The target was NudC domain-containing protein 2.

Target sequence: MSAPFEERSGVVPCGTPWGQWYQTLEEVFIEVQVPPGTRAQDIQCGLQSRHVALAVGGREILKGKLFDSTIADEGTWTLEDRKMVRIVLTKTKRDAANCWTSLLESDYAADPWVQDQMQRKLTLERFQKENPGFDFSGAEISGNYTKGGPDFSNLEK

Starting binder sequence: SRYERILRKAERKMRNIEMLHEKAKEMLEEEGGRYVLDELIENFENQMRELEKLIERYERRVAAQ

Predicted complex (target, then binder):
């Protein structure tokens, strides 16, 4: 049983050997665990529109062609609490049809269940964005109604 | 009457759900083959079915006043 990344509100993470990645409609997040005591000067990070490279202490962690294009000038990275490098990339294509199924063209693909959850999240985010009156409280991401379907007895008050 | 008020609330809820159902179908047509949209559409259809039962029950109560 893999150690859980406990649910963060609003994200569906894809686990990797070095940490995790996840996405929203507009952004991709890459979170890499690094040894305690790592300093910013130990980090080499290159962010280009279709490519990412990260080395820590001269050791390559992640390198390759991204699943889809990003806006190079908006890519950033930070070293957080001296334990994690967080990279934030801005997608060029930002609707639910552009759900990344892997981080790189050739690596870090989500398994089928995670792919489904990612796609579900992005599609529902788009639906809510386009229909701002939509009430998530009854049929939302929790996935099910209480026992046997919708209950409208509250209208009978 | 109280029955009439409940009926109106249910009818308003039905119209809102019908509108969302239509929007989900439009999105499915645009994006094609999205499993989650099929699920969402089915959820709205289940809601409409249950609301129809409630509406019919209160229509009978209003008629019997």
């Amino acid at each position: 049983m893999s150690a859980p990344f406990e649910e963060r509100s609003g994200v569906v993470p894809c686990g990797t050997p070095w940490g995790q990645w996840y996405q929203t409609l507009e952004e991709v997040f890459i979170e890499v665990q690094v040894p305690p005591g790592t300093r910013a000067q130990d980090i080499q990070c290159g962010l280009q529109s279709r490519h990412v490279a990260l080395a820590v202490g001269g050791r390559e962690i992640l390198k390759g062609k991204l699943f889809d294009s990003t806006i190079a000038d908006e890519g950033t990275w930070t070293l957080e609490d001296r334990k994690m490098v967080r990279i934030v990339l801005t997608k060029t294509k930002r609707d639910a049809a552009n759900c990344w199924t892997s981080l790189l063209e050739s690596d870090y693909a989500a398994d089928p269940w995670v792919q489904d959850q990612m796609q579900r999240k992005l599609t529902l985010e788009r639906f809510q964005k386009e229909n701002p009156g939509f009430d998530f409280s009854g049929a939302e991401i929790s996935g099910n109604y209480t026992k046997g379907g919708p209950d409208f007895s509250n209208l009978e008050k | 009457s109280r029955y009439e008020r409940i009926l109106r609330k249910a009818e308003r809820k039905m119209r809102n759900i019908e509108m969302l159902h239509e929007k989900a179908k439009e999105m499915l047509e645009e994006e094609g083959g999205r499993y989650v949209l099929d699920e969402l559409i089915e959820n709205f259809e289940n809601q409409m079915r249950e609301l129809e039962k409630l509406i019919e029950r209160y229509e009978r109560r209003v008629a019997a006043q």

All structures and binding effects described here were computed, and only experiments could confirm them.

Round 1 introduced Arg2Asn and Phe44Ile into the starting binder, and the modelled interface deteriorated sharply. Binder Arg2 had hydrogen-bonded to the backbone of target Glu156, while binder Phe44 had rested against target Phe127 and Phe134. The variant could not be placed reliably, so its contacts were unknown. Removing an aromatic ring from among other rings was a plausible cause, but the two mutations were not tested separately. The starting binder remained the parent sequence.

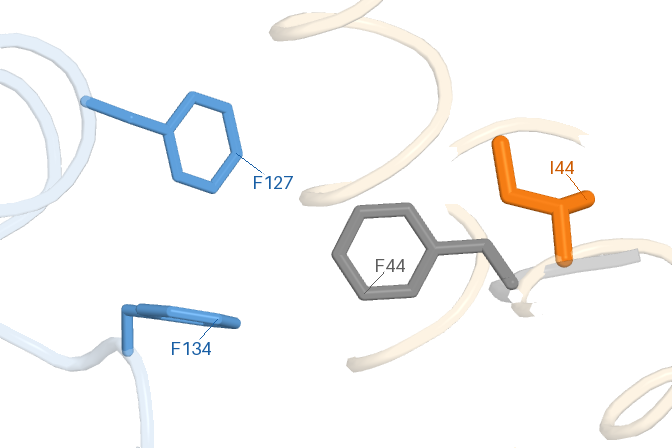
Phe44Ile near target Phe127 and Phe134, with the variant laid onto the earlier design's pose, the old side chain gray, the new one orange and target residues blue. The close-ups each come from a single predicted structure, whose polar contacts are dashed; the text follows the consensus of the predictions, so the two can differ.

In round 2, Glu11Gln and Arg34Asn greatly improved the modelled interface. Binder position 11 had no lasting contact with the target in either form. In the binder's loop, Arg34 had only grazed target Ala96, Ala97 and Gln119, whereas Asn34 hydrogen-bonded to target Thr123. Binder Tyr35 and Val36 also settled against target Gln119. A shorter, neutral loop residue may have helped the second helix seat itself, although an indirect contribution from position 11 was possible. Both mutations were carried forward.

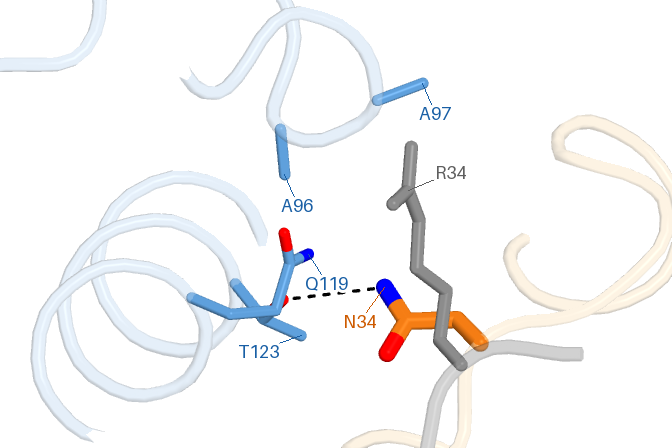
Arg34Asn with target Ala96, Ala97, Gln119 and Thr123.

Round 3 added Arg2His and Glu31Asp, and the modelled interface improved again. At the start of the binder's first helix, His2 only brushed target Glu156 and Lys157, giving up the arginine's hydrogen bond. At the other end, binder Asp31 kept the salt bridge to target Arg126 with a shorter side chain. The bond from binder Asn34 to target Thr123 disappeared, suggesting that it was dispensable. These contacts did not explain the gain. This variant became the parent sequence.

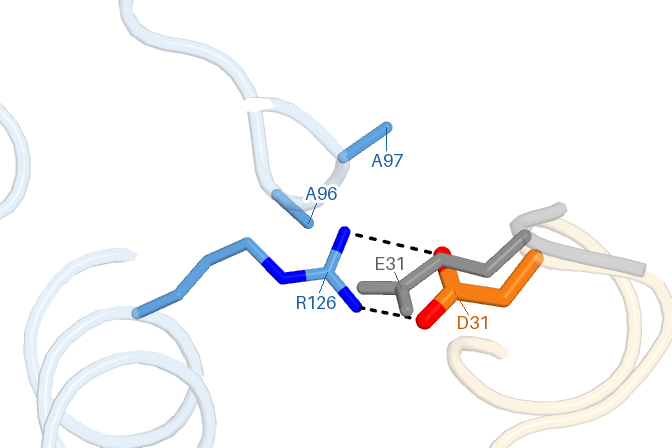
Glu31Asp with target Arg126, Ala96 and Ala97.

With Gln47Trp and Leu51Trp in round 4, the modelled interface deteriorated. In the binder's second helix, Gln47 had hydrogen-bonded to target Tyr145 and the backbone of target Glu140; tryptophan touched both but bonded to neither. Binder Trp51 spread beyond target Phe152 to Pro150 and Leu155, while binder Lys13 and Ile17 lost their hold on that phenylalanine. The bulky rings may have crowded a surface that both helices had shared. Neither was kept.

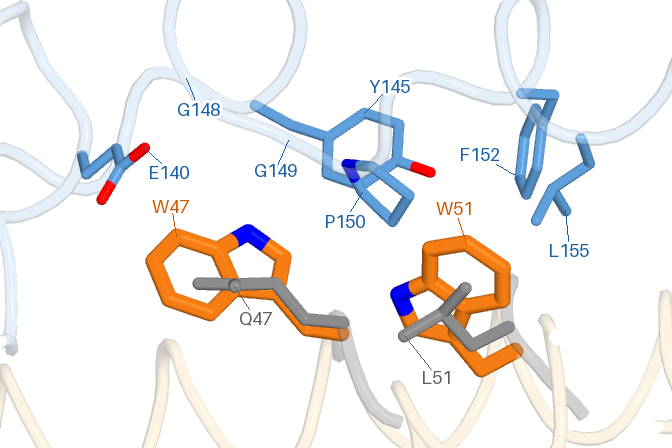
Gln47Trp and Leu51Trp among target Glu140, Tyr145, Pro150, Phe152 and Leu155.

Round 5 paired Glu30Arg with Tyr58His and left the modelled interface essentially unchanged. Binder Glu30 had sat near the similarly charged target Glu130. Arginine turned this into a salt bridge, but brought its own positive charge close to target Arg126. Binder His58 still lay against target Glu156 without the tyrosine's hydrogen bond. Gains and losses may have cancelled, and the parent sequence stayed as it was.

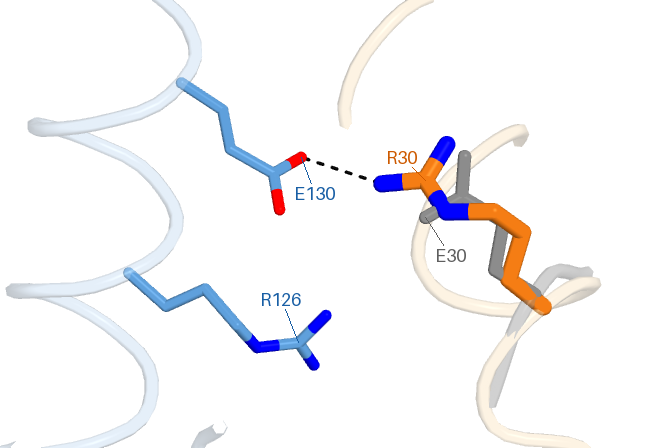
Glu30Arg with target Arg126 and Glu130.

Leu37Ala and Asn43Leu followed in round 6, where the modelled interface deteriorated severely. Binder Leu37 had leaned on target Thr123, which alanine could scarcely reach. Binder Leu43 made firmer contact with target Glu140, Ile141 and Tyr145 than the asparagine had, but binder Gln47 lost its hydrogen bond to that tyrosine. Reduced packing at one site and a disturbed polar arrangement at the other could each have contributed. The pair was discarded.

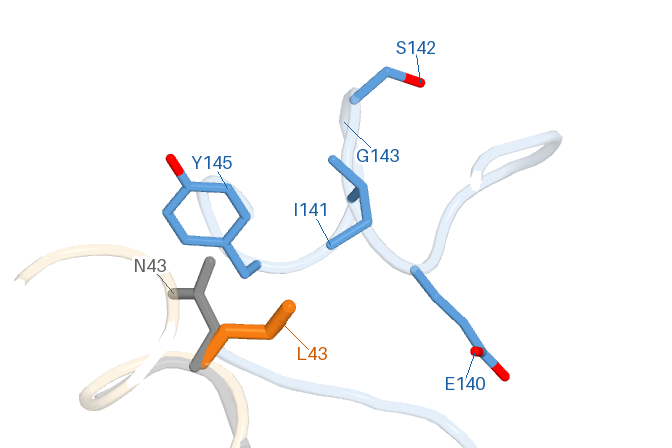
Asn43Leu beside target Glu140, Ile141, Ser142, Gly143 and Tyr145.

Round 7 tested Lys23Arg and Ala24Glu, which produced a large deterioration in the modelled interface. In the parent sequence, both of these first-helix residues had touched target Phe127, with the lysine also reaching target Asn131. No dependable bound arrangement emerged for the variant. A likely explanation was that glutamate put bulk and charge where a small methyl group had met an aromatic ring, though the arginine could not be excused. Neither mutation was retained.

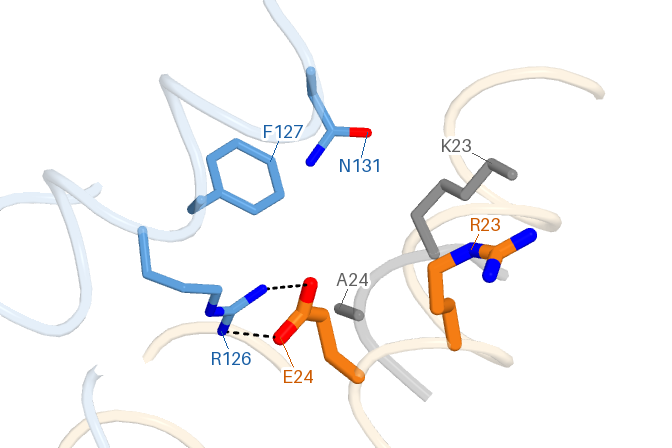
Lys23Arg and Ala24Glu with target Arg126, Phe127 and Asn131.

When round 8 brought in Val36Arg and Leu37Tyr, the modelled interface deteriorated. Binder Val36 had nestled against target Gln119, Arg120 and Thr123. Arginine gained a salt bridge to target Asp116, but left the threonine and lay near the positive charge of target Arg120. Binder Tyr37 kept target Thr123 and added Phe127, while binder Gln47 lost its bond to target Tyr145. Repulsion or extra bulk may have outweighed the new contacts, and the parent sequence stood.

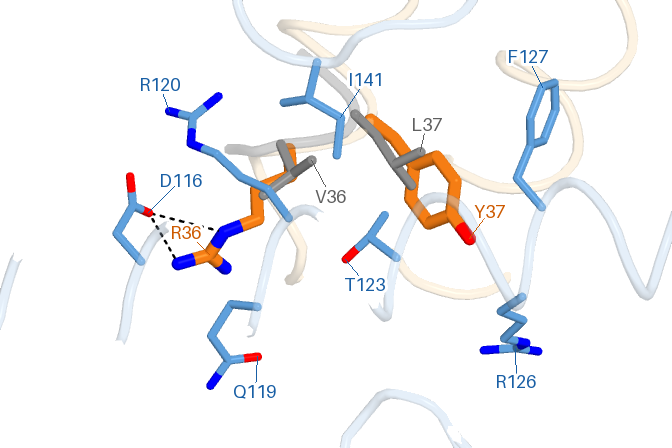
Val36Arg and Leu37Tyr with target Asp116, Gln119, Arg120, Thr123 and Phe127.

In round 9, Met19Ala and Met27Ser made little difference to the modelled interface. Binder Ala19 still reached target Phe134. Binder Met27 had covered target Arg126, Phe127 and Glu130, whereas serine only skimmed the latter two. The long methionine side chains therefore seemed to contribute little on balance: a residue could touch the target without being essential to the prediction. The mutations were not carried forward.

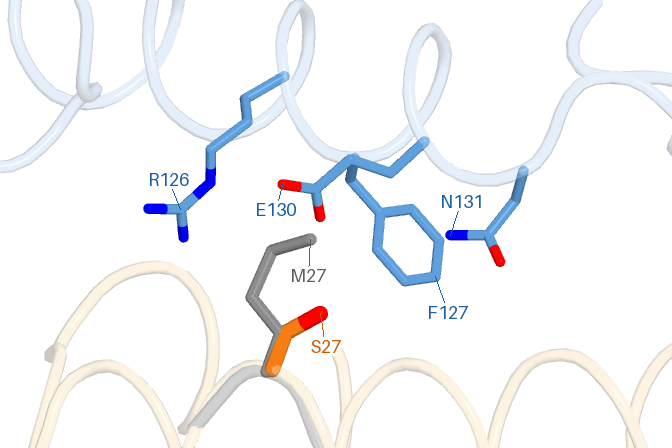
Met27Ser near target Arg126, Phe127, Glu130 and Asn131.

Round 10 combined Ile6Val with Glu39Arg, and the modelled interface deteriorated steeply. Binder Val6 preserved the contact with target Glu156 and added Leu155. Binder Glu39 had formed a salt bridge with target Arg120, but arginine instead met target Ser142 and hydrogen-bonded to its backbone. Reversing a complementary charge looked more damaging than trimming a hydrophobic side chain, although this round did not isolate either effect. Both mutations were dropped.

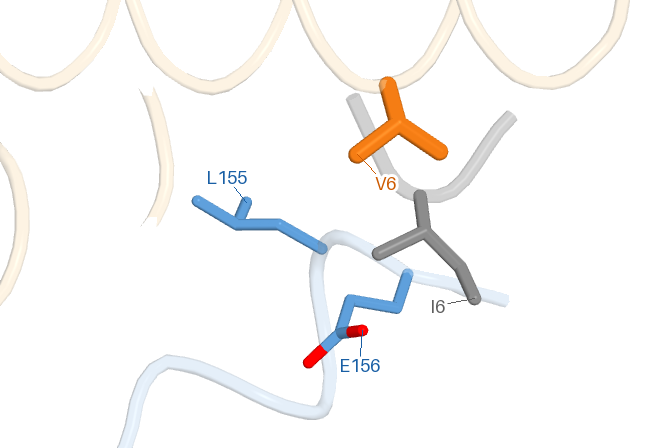
Ile6Val with target Leu155 and Glu156.

After Leu51Tyr and Arg57Asn in round 11, the modelled interface held roughly steady. Binder Tyr51 lay on target Phe152 as the leucine had, while binder Asn57 gave up the arginine's salt bridge to target Glu156. Binder Lys9 also lost its hydrogen bonds to the target backbone. New packing, including binder Ala10 against target Leu155, may have compensated, or these polar contacts may have been worth little. The parent sequence was retained.

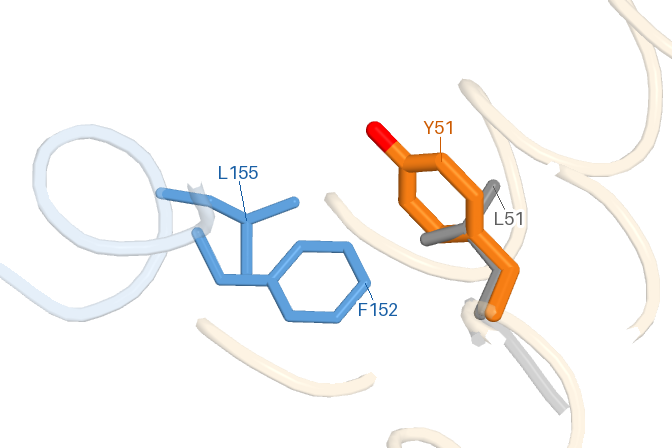
Leu51Tyr with target Phe152 and Leu155.

Lys23Leu and Leu54Phe, the mutations of round 12, left the modelled interface about level with that of the parent sequence. Binder Leu23 kept target Phe127 and Asn131 and added Phe134, suggesting that the lysine had served mainly through its hydrocarbon stem. Binder Phe54 reached target Phe152 as well as Leu155 and Glu156. In exchange, binder Ile17 left target Phe152 and binder Gln47 lost its bond to target Tyr145. Neither mutation was adopted.

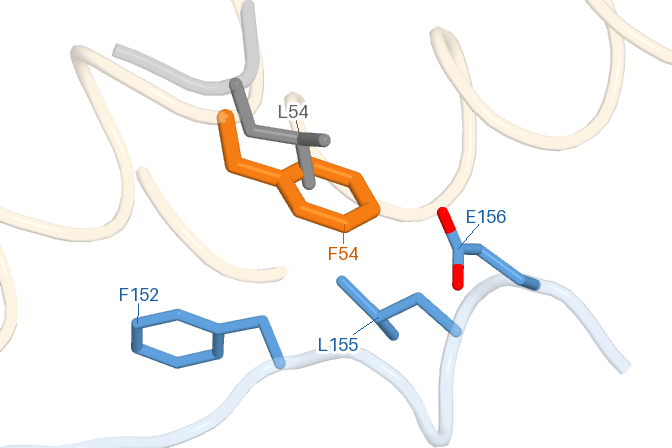
Leu54Phe with target Phe152, Leu155 and Glu156.

Round 13 introduced Val36Tyr and Leu37Tyr, and the modelled interface deteriorated. Binder Tyr36 kept the valine's partners and hydrogen-bonded to target Asp116, but binder Tyr35 lost its own bond to that aspartate. Binder Tyr37 again extended to target Phe127, while binder Leu40 came away from target Leu124. Large rings at the start of the second helix appeared to gain contacts at their neighbours' expense. The variant was set aside.

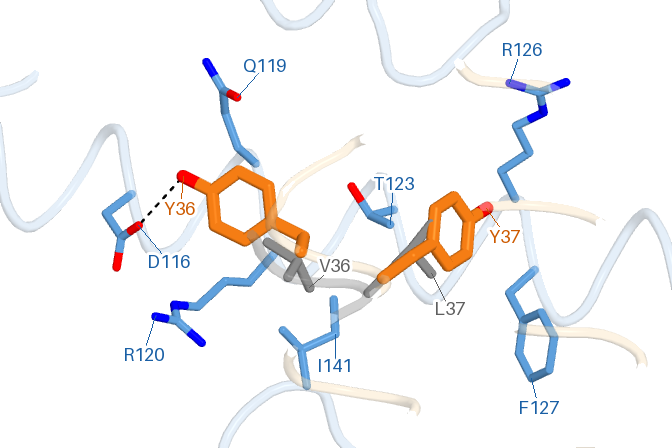
Val36Tyr and Leu37Tyr with target Asp116, Gln119, Arg120, Thr123 and Phe127.

With Leu40Arg and Glu50Leu in round 14, the modelled interface deteriorated greatly. Binder Leu40 had occupied a hydrophobic patch formed by target Leu124, Phe127 and Ile141. Arginine abandoned the first two and hydrogen-bonded to the backbone of target Ala139 and Glu140. Binder Leu50 touched target Pro150 and Phe152 just as the glutamate had. This made the charge at position 40 the likelier cause, since polar bonds would not readily replace buried nonpolar surface. The parent sequence was kept.

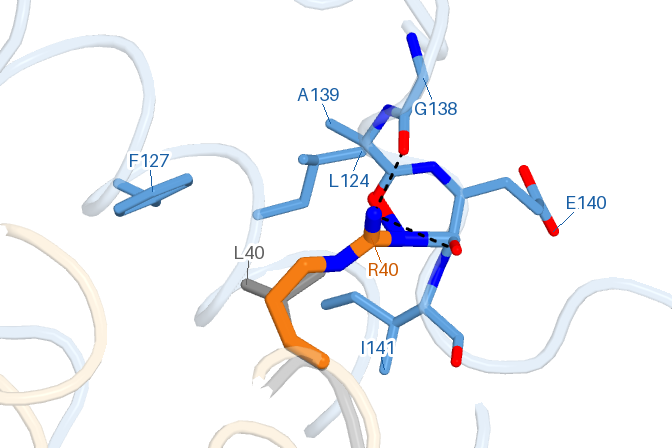
Leu40Arg among target Leu124, Phe127, Ala139, Glu140 and Ile141.

Round 15 tried Val36Thr and Glu50Arg, with a deterioration of the modelled interface as the result. Binder Thr36, similar to valine in shape but more polar, kept target Arg120 and Thr123 and lost Gln119. Binder Arg50 stayed on target Phe152 and hydrogen-bonded to the backbone of target Gly148 and Pro150. Elsewhere, binder Lys9 lost its bonds to the target backbone and binder Leu40 parted from target Ile141, perhaps reflecting a less favorable seating of both helices. The pair was rejected.

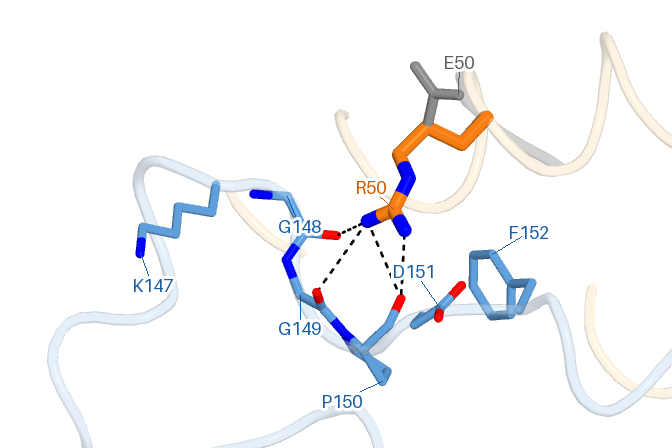
Glu50Arg beside the target stretch from Lys147 to Phe152.

In round 16, Glu30Ala and Leu37Ala caused the modelled interface to deteriorate. Neither alanine made a lasting contact with the target. The binder thus shed the negative charge near target Glu130, but also the leucine's packing against target Thr123, and binder Leu40 lost target Ile141. Together with round 6, this suggested that the leucine at position 37 was useful, although Leu37Ala had a companion mutation each time. The parent sequence did not change.

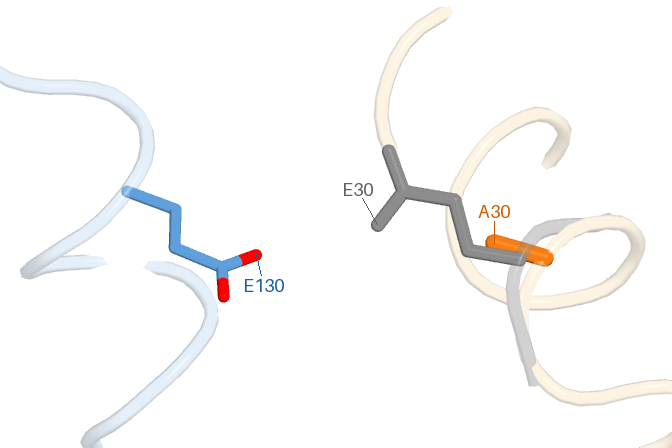
Glu30Ala with target Glu130.

Ala10Tyr and Tyr35Gln came in round 17, and the modelled interface deteriorated. Binder Ala10 had hardly reached target Leu155; tyrosine met target Phe152, Leu155 and Glu156 and hydrogen-bonded to the glutamate. Binder Leu54, however, shifted from the latter two residues to the phenylalanine. Binder Gln35 kept neither the tyrosine's bond to target Asp116 nor its contact with target Gln119. Either crowding or this lost anchor could have been responsible, and neither mutation was kept.

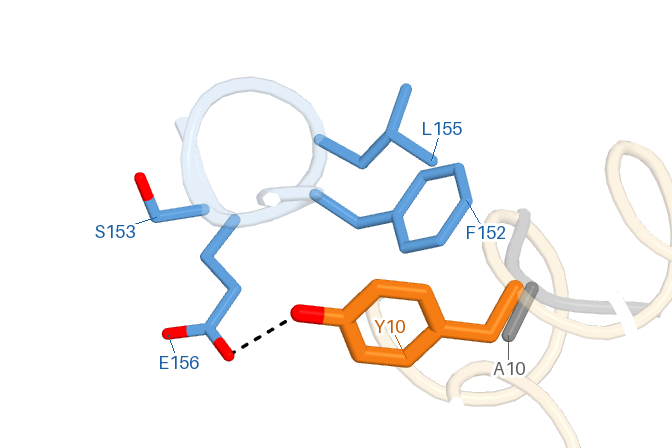
Ala10Tyr with target Phe152, Ser153, Leu155 and Glu156.

Round 18 paired Ile6Arg with Val36Asn, and the modelled interface deteriorated sharply. Binder Arg6 stayed against target Glu156 and added a hydrogen bond to its backbone. Binder Asn36 kept target Arg120 and Thr123 but exchanged Gln119 for Ile141. Hydrophobic contacts also vanished between binder Leu40 and target Leu124, and between binder Ile17 and target Phe152. The result fitted a preference for valine at position 36, without excluding a cost from the arginine. Both mutations were discarded.

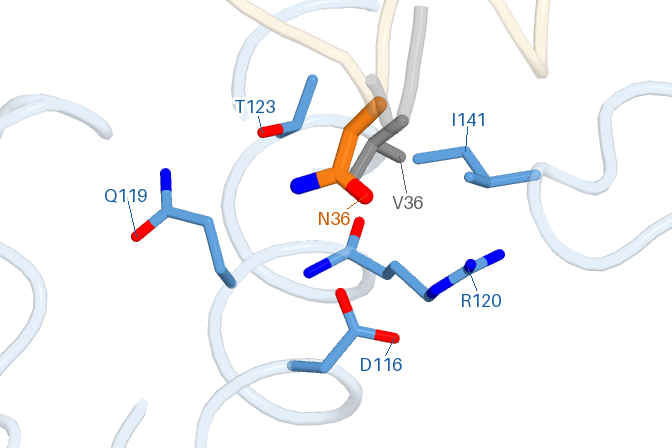
Val36Asn with target Asp116, Gln119, Arg120, Thr123 and Ile141.

The best design overall was the parent sequence established in round 3, carrying Arg2His, Glu11Gln, Glu31Asp and Arg34Asn. Its modelled interface was greatly improved over that of the starting binder and was predicted with confidence.

Final binder sequence: SHYERILRKAQRKMRNIEMLHEKAKEMLEEDGGNYVLDELIENFENQMRELEKLIERYERRVAAQ

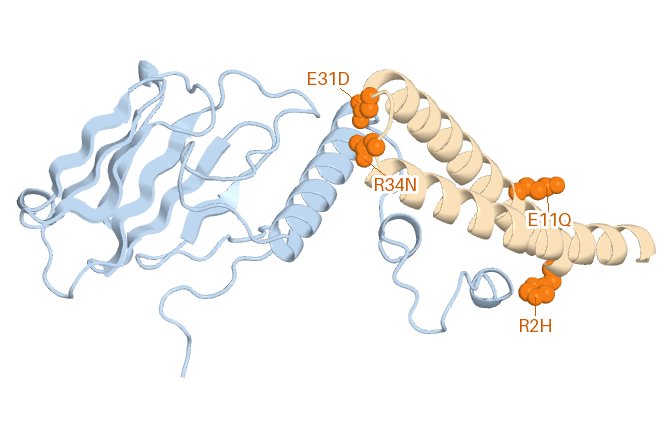
The whole final complex, with the target pale blue, the binder pale orange and the side chains that differ from the start as orange spheres.

Taken together, the predictions favored a pair of helices presenting a closely fitted, largely nonpolar face to the target. Because mutations came in pairs, the preferences of single positions remained inferences. Binder Leu20, Ala24, Leu40 and Phe44 gathered around target Phe127, and the results pointed to a small residue at position 24, an aliphatic one at 40 and an aromatic one at 44. Beside target Thr123, the binder did best with compact, nonpolar Val36 and medium-sized Leu37; every variant that replaced either fared worse. Binder Lys13, Ile17, Gln47, Glu50 and Leu51 formed another cluster around target Phe152.

Around these patches, the favored design placed acidic binder residues at positions 39 and 31, opposite target Arg120 and Arg126 respectively, and a short, neutral residue at loop position 34. It also kept hydrogen bonds from binder Tyr35 to target Asp116 and from binder Gln47 to the backbone of target Glu140. Binder positions 19, 23, 27, 30, 51, 54, 57 and 58 each tolerated a substitution without clear gain. The predictions argued against charge at binder positions 24 and 40, a positive residue at 39, tryptophans at 47 and 51 together, and larger side chains that won new contacts while their neighbours lost existing ones.